# A nanobody against an SRPBCC domain protein

A phenylalanine projects from a helix at this site, beside a strand and a short, alanine-rich loop. The target is a ligand-binding SRPBCC domain-containing protein from Isosphaeraceae, possibly just one domain of it. Every structure and binding outcome here is computed, not measured.

Target: MRFVKESHIAASPSTVFAFHESRGALERLSPPWEHLERLEGGNSLRPGSRVVLRVRLGPIPIRWIAEHTEYEPGRLFADRQVSGPFASWYHRHLFLDDEAGGTILRDEVEYTPRWAGSGNGWGENSLKHG

Starting nanobody: QVQLQESGGGLVQAGGSLRLSCAASAATISDYIVGWYRQAPGKERAAAAAAFDDDYTYAADSVKGRFTISRDNAKNTVYLQMNSLKPEDTAVYYCAAYRFGFFNKEYWGQGTQVTVSS

In silico complex, binder last:
Amino acid sequence: MRFVKESHIAASPSTVFAFHESRGALERLSPPWEHLERLEGGNSLRPGSRVVLRVRLGPIPIRWIAEHTEYEPGRLFADRQVSGPFASWYHRHLFLDDEAGGTILRDEVEYTPRWAGSGNGWGENSLKHG
Amino acid sequence: QVQLQESGGGLVQAGGSLRLSCAASAATISDYIVGWYRQAPGKERAAAAAAFDDDYTYAADSVKGRFTISRDNAKNTVYLQMNSLKPEDTAVYYCAAYRFGFFNKEYWGQGTQVTVSS
Repeated sequence: MRFVKESHIAASPSTVFAFHESRGALERLSPPWEHLERLEGGNSLRPGSRVVLRVRLGPIPIRWIAEHTEYEPGRLFADRQVSGPFASWYHRHLFLDDEAGGTILRDEVEYTPRWAGSGNGWGENSLKHG
Repeated sequence: QVQLQESGGGLVQAGGSLRLSCAASAATISDYIVGWYRQAPGKERAAAAAAFDDDYTYAADSVKGRFTISRDNAKNTVYLQMNSLKPEDTAVYYCAAYRFGFFNKEYWGQGTQVTVSS
């Protein structure tokens, strides 16, 4: 499954990237539906660096381990799930020039839910049978 | 979900100054990167300035040295001080807030008009 989101930041791509690198991994990861807490790591975007997060889905805490993979200063960093709620998860953070002095931050996520048995994605499952 | 309200726009003569305010509610502004975009008539929206935290700011080349962005976390507000205004600064100015996450979230104010007469 693929998921794409774009956001606008009123600063150049190099500036926005440098800020994200200086703040560490924690502020870079927030689930669309839950609070996120950094437990370990998250001090580098460089390949091989890991971060351990706690993500809450309602009352349920989930331990999530991510590893940074691609690194192109001012343009891109990426991470994959090492351990967590998905069967696979790969996230690219693209820092695109908006041609007007700002940045389009594009999040590209490729993922596979753990509940792909009937070919159904995790998000599609229960609402059709509720 | 943060809500943003701009104020401080208006008509000013070239060489004058204005201070725009972006007041936030329903969330703490210090958790966000806050910036100002502007859109002149017939042009696309363009970046003007951004405040990343208390000590890290950005100004576009066209406004460097004239525009200063600052934040007051106690008032939950971000300011754009605009000095030495020129007619080409005439635009609608939009405050925008951005929070980094799985799906980066952006929030926009409704805009405030700045008109600089020659």

Numbering runs sequentially along each chain, without an antibody scheme. Every swap is made in the binder, on the best design so far, called the incumbent.

## The strand, loop and helix

Do isoleucine in place of Gly35 and lysine in place of Tyr58 increase binding, decrease it or leave it unchanged? Gly35 grazes the target's Ala10, while Tyr58 lies against Ala10, Ala11, Ser12 and Thr15. Predicted binding decreases sharply, and no reliable pose emerges. Crowding at 35 or loss of the ring at 58 could be responsible.

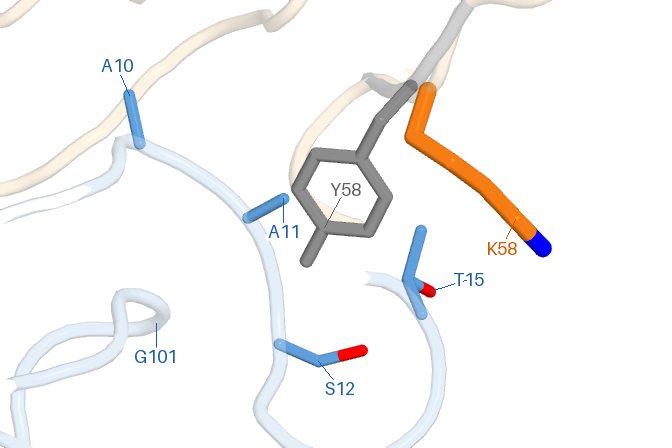
Lysine in place of Tyr58, overlaid on the incumbent's pose near target Ala10, Ser12 and Thr15, with the old side chain gray, the new orange and the target blue. In every panel, a dashed line is a polar contact in that particular model; only those that persist from model to model count as bonds in the text.

Are serine in place of Asp53 and phenylalanine in place of Tyr98 beneficial? Asp53 brushes the target's Phe19 and Arg23. Tyr98 touches the target's Ser7, Ile9 and Leu105 and hydrogen-bonds to His20. No, the pair is predicted to be highly detrimental, leaving the pose uncertain. A charge and a hydroxyl disappear together, so neither can be singled out.

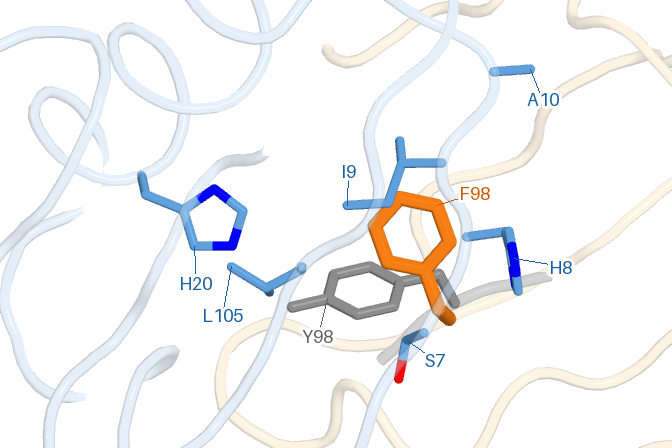
Phenylalanine in place of Tyr98, overlaid on the incumbent's pose near target Ser7, Ile9 and His20.

Where does glutamate in place of Phe52 land relative to the incumbent? This CDR2 ring covers the target's Ala11, Thr15, Val16 and Phe19. The variant is predicted to land far below, without a dependable pose. A carboxylate probably fares badly on this largely nonpolar patch.

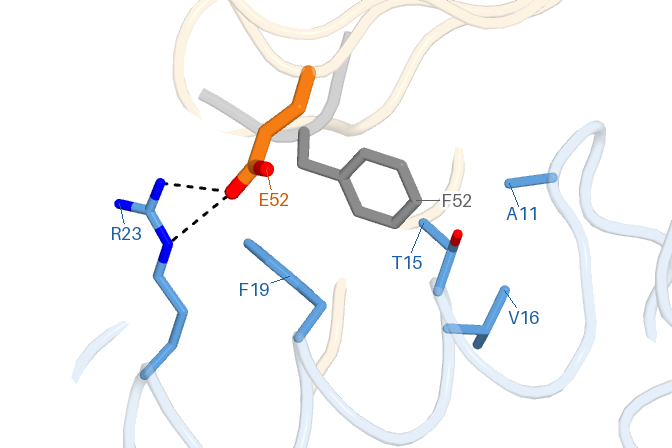
Glutamate in place of Phe52, with target Ala11, Thr15, Val16 and Phe19.

Is aspartate in place of Asn104 affinity-enhancing, reducing or neutral? Asn104 hydrogen-bonds to the target's Asp107. The swap is predicted to reduce affinity, and the binder finds no clear placement. It likely replaces a hydrogen-bond donor with a charge that Asp107 repels.

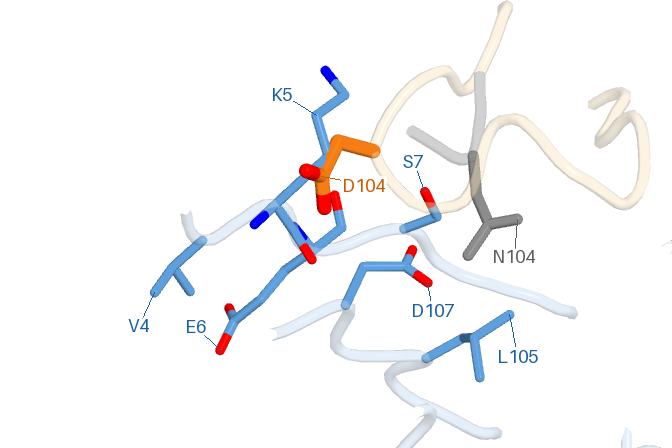
Aspartate in place of Asn104, overlaid on the incumbent's pose near target Ser7 and Asp107.

## Along the helix

How does binding respond to glycine in place of Phe52 and leucine in place of Phe100? Phe52 covers the patch around the target's Val16, and Phe100 meets the target's His20, Phe77 and Leu105. Predicted binding falls steeply, with no trustworthy pose. Losing two rings plausibly strips away too much packing.

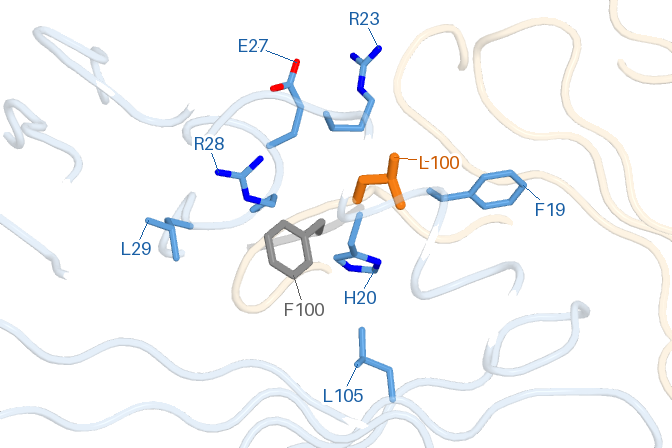
Leucine in place of Phe100, with target Phe19, His20 and Leu105.

Does asparagine in place of Tyr56 help engage the target? Tyr56 rests against the target's Phe19. Yes, it is predicted to help, and this variant becomes the incumbent. Asn56 only skims Phe19, while the binder's Phe100 gains contact with the target's Arg23. A smaller side chain may let the loops settle better.

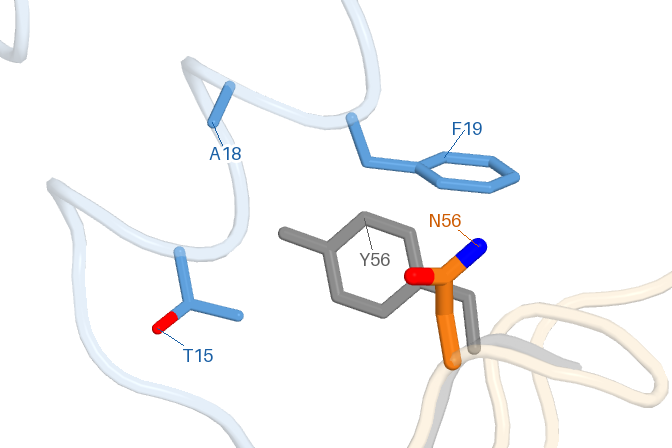
Asparagine in place of Tyr56, with target Thr15, Ala18 and Phe19.

## Beside the strand

Where do glutamate in place of Asp54 and arginine in place of Tyr98 put the design? Asp54 has no lasting target contact, and Tyr98 now touches the target's Ser7, Ile9 and Leu105. The prediction puts it above the incumbent, and both swaps are kept. Glu54 stays clear of the target, while Arg98 hydrogen-bonds to the target's Ser7 and still meets Ile9. The binder's Ile33 shifts from Phe19 to Ile9, and its Asp53 and Asn56 settle against Phe19. A flexible polar residue may suit 98, though neither swap is isolated.

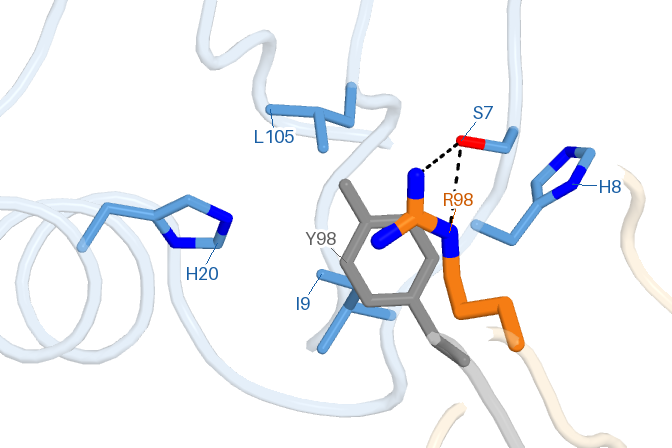
Arginine in place of Tyr98, with target Ser7, Ile9 and Leu105.

What do threonine in place of Asn56, glutamine in place of Arg98 and threonine in place of Lys105 do to affinity? The old residues touch the target's Phe19, its Ser7 and Ile9, and its His129, respectively. Together the swaps are predicted to enhance affinity, and all three carry forward. Neither threonine holds a target contact, Gln98 keeps only Ile9, and the binder's Asp53 loses a salt bridge to the target's Arg23. However, the binder's Gly101 gains a backbone hydrogen bond to the target's Arg28, and its Phe102 gains Phe3 and Pro31. CDR3 may be seating better, but the credit cannot be divided.

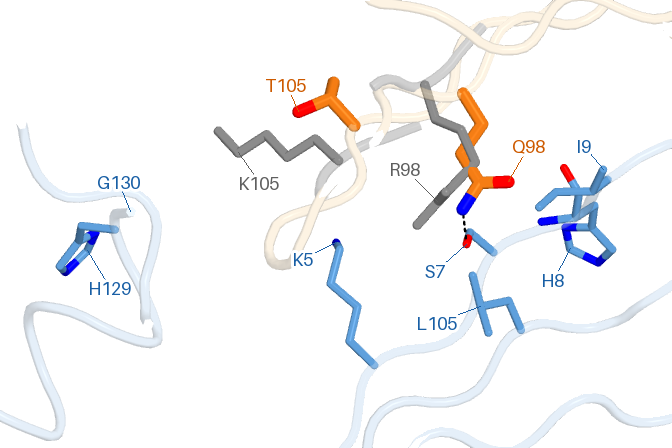
Glutamine in place of Arg98 and threonine in place of Lys105, with target Ser7, Ile9 and His129.

Does binding rise, fall or hold with methionine in place of Asp53, phenylalanine in place of Gln98 and tyrosine in place of Glu106? Asp53 grazes the target's Phe19, and Gln98 meets Ile9. Glu106 touches the target's Ser7 and hydrogen-bonds to His8, including its backbone. Predicted binding falls a long way, and the pose becomes unreliable. Losing the His8 bonds is one possible cause among three simultaneous changes.

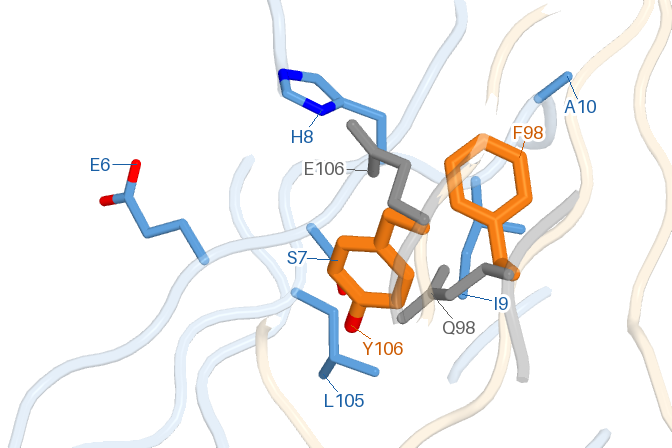
Tyrosine in place of Glu106 and phenylalanine in place of Gln98, overlaid on the incumbent's pose near target Ser7, His8 and Ile9.

Can glutamine in place of Tyr58 and alanine in place of Glu106 be considered beneficial? Tyr58 spans the target's Ala10 to Ser12 and Thr15, while Glu106 holds His8. No, they are predicted to do great harm. Gln58 hydrogen-bonds to the target's Ser12 and Thr15 but leaves Ala10, and Ala106 loses touch altogether. CDR3 also sheds contacts with the target's Glu27 and Arg28. The new bonds apparently cannot offset these losses.

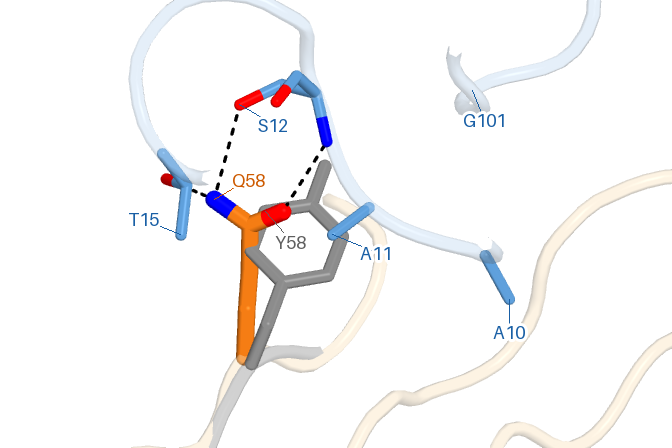
Glutamine in place of Tyr58, with target Ala10, Ser12 and Thr15.

## Around the CDR3 tip

Where does a variant with leucine in place of Tyr58 and tyrosine in place of Phe102 stand? Tyr58 covers the target's alanine-rich loop. Phe102 nestles among target residues including Phe3, Pro31, Pro32, Trp89, His91 and Val109, and its backbone bonds to that of Glu27. The variant is predicted to stand far below the incumbent, with no settled pose. The pocket may lack room for a hydroxyl, though the lost ring at 58 could matter as much.

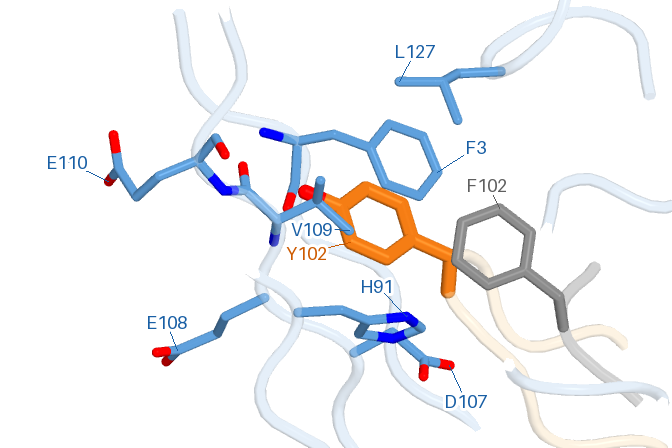
Tyrosine in place of Phe102, overlaid on the incumbent's pose near target Phe3, His91 and Val109.

How is affinity affected by isoleucine in place of Ala50, tryptophan in place of Phe52 and threonine in place of Phe102? Ala50 meets the target's Ala10, Phe52 reaches from Ile9 to Phe19, and Phe102 fills the pocket. Predicted affinity is greatly reduced, and no convincing pose forms. Crowding in CDR2 and an underfilled pocket are both plausible.

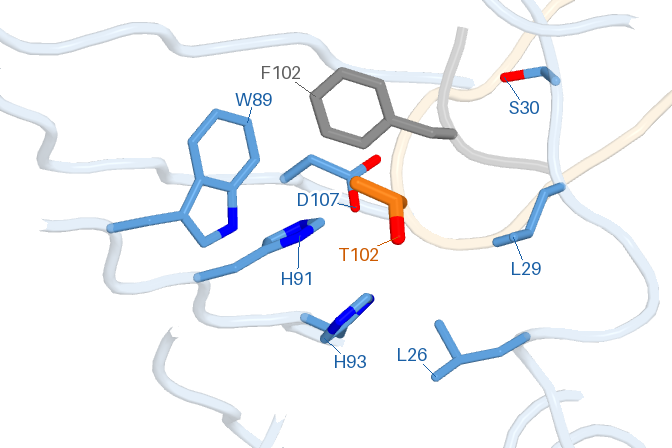
Threonine in place of Phe102, with target Ser30, Trp89 and His91.

Does histidine in place of Phe102, alone, strengthen binding, weaken it or leave it be? The old ring sits deep among the target's Phe3, Trp89 and Val109. Predicted binding weakens. His102 merely brushes the target's Ser30 and Pro31. The binder's Phe103 picks up the target's His91 and Asp107, but hydrogen bonds to Arg28 and Ser7 vanish. The pocket seems to prefer a nonpolar ring.

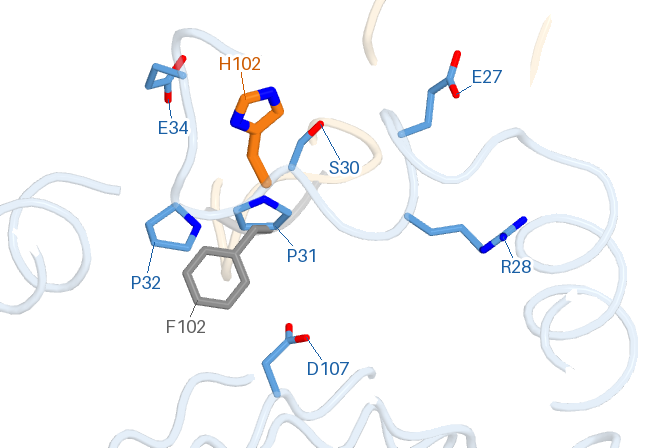
Histidine in place of Phe102, with target Arg28, Ser30 and Pro31.

Is asparagine in place of Gly101 an advantage? Gly101 hydrogen-bonds through its backbone to the target's Arg28. No, it is predicted to be inconsequential, so glycine stays. The bond survives, probably because it needs no side chain, although the binder's Phe102 loses the target's Pro31.

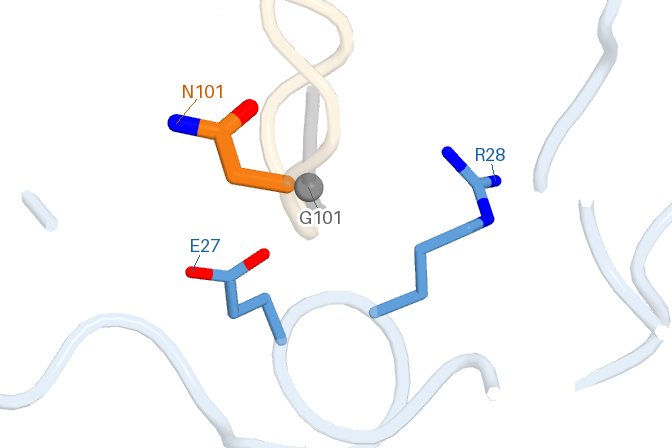
Asparagine in place of Gly101, with target Glu27 and Arg28.

Where does leucine in place of Phe100 land on its own? The ring now lies against the target's Phe19, Arg23 and Glu27. It is predicted to land below the incumbent. Leu100 touches the target's Phe19 and His20, while the binder's Phe102 loses Arg28, Asp107 and Leu127. The larger ring may help hold its neighbor in the pocket.

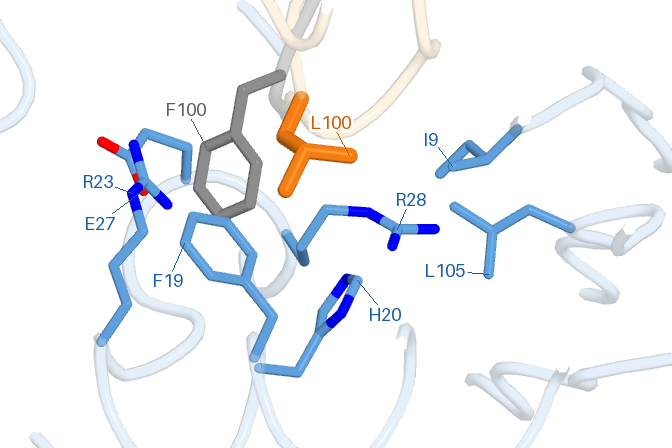
Leucine in place of Phe100, with target Phe19, His20, Arg23 and Glu27.

## What the target wants

The best design carries glutamate in place of Asp54, threonine in place of Tyr56, glutamine in place of Tyr98 and threonine in place of Lys105. It is predicted to bind far better than the start, with a confidently modelled interface.

Final nanobody: QVQLQESGGGLVQAGGSLRLSCAASAATISDYIVGWYRQAPGKERAAAAAAFDEDTTYAADSVKGRFTISRDNAKNTVYLQMNSLKPEDTAVYYCAAQRFGFFNTEYWGQGTQVTVSS

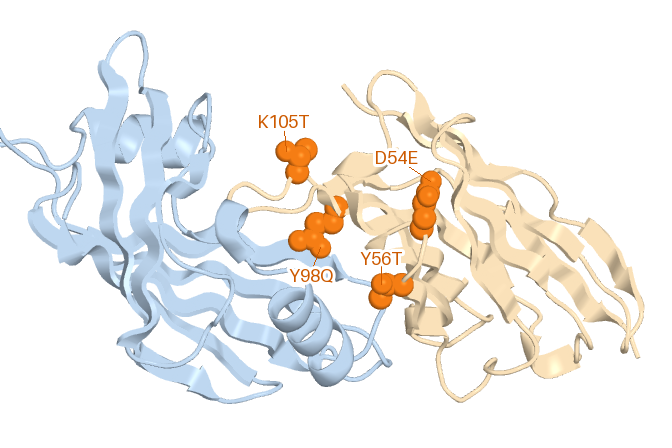
The whole final complex, with the target pale blue, the binder pale orange and side chains that differ from the start as orange spheres.

The predictions favor phenylalanine at three binder positions: 52 on the patch around the target's Val16, 100 along the helix, and 102 in the pocket by Trp89. They also favor keeping Tyr58 on the alanine-rich loop and Glu106 at the target's His8, though these were changed only in combinations. The binder's Phe103, Tyr37 and Ala47 add packing and hydrogen bonds but were never varied.

Smaller polar residues appear to suit binder position 56, flexible polar ones suit 98, and 101 tolerates asparagine. The predictions argue against negative charge at 52 or 104, leucine at 100 and a polar ring at 102.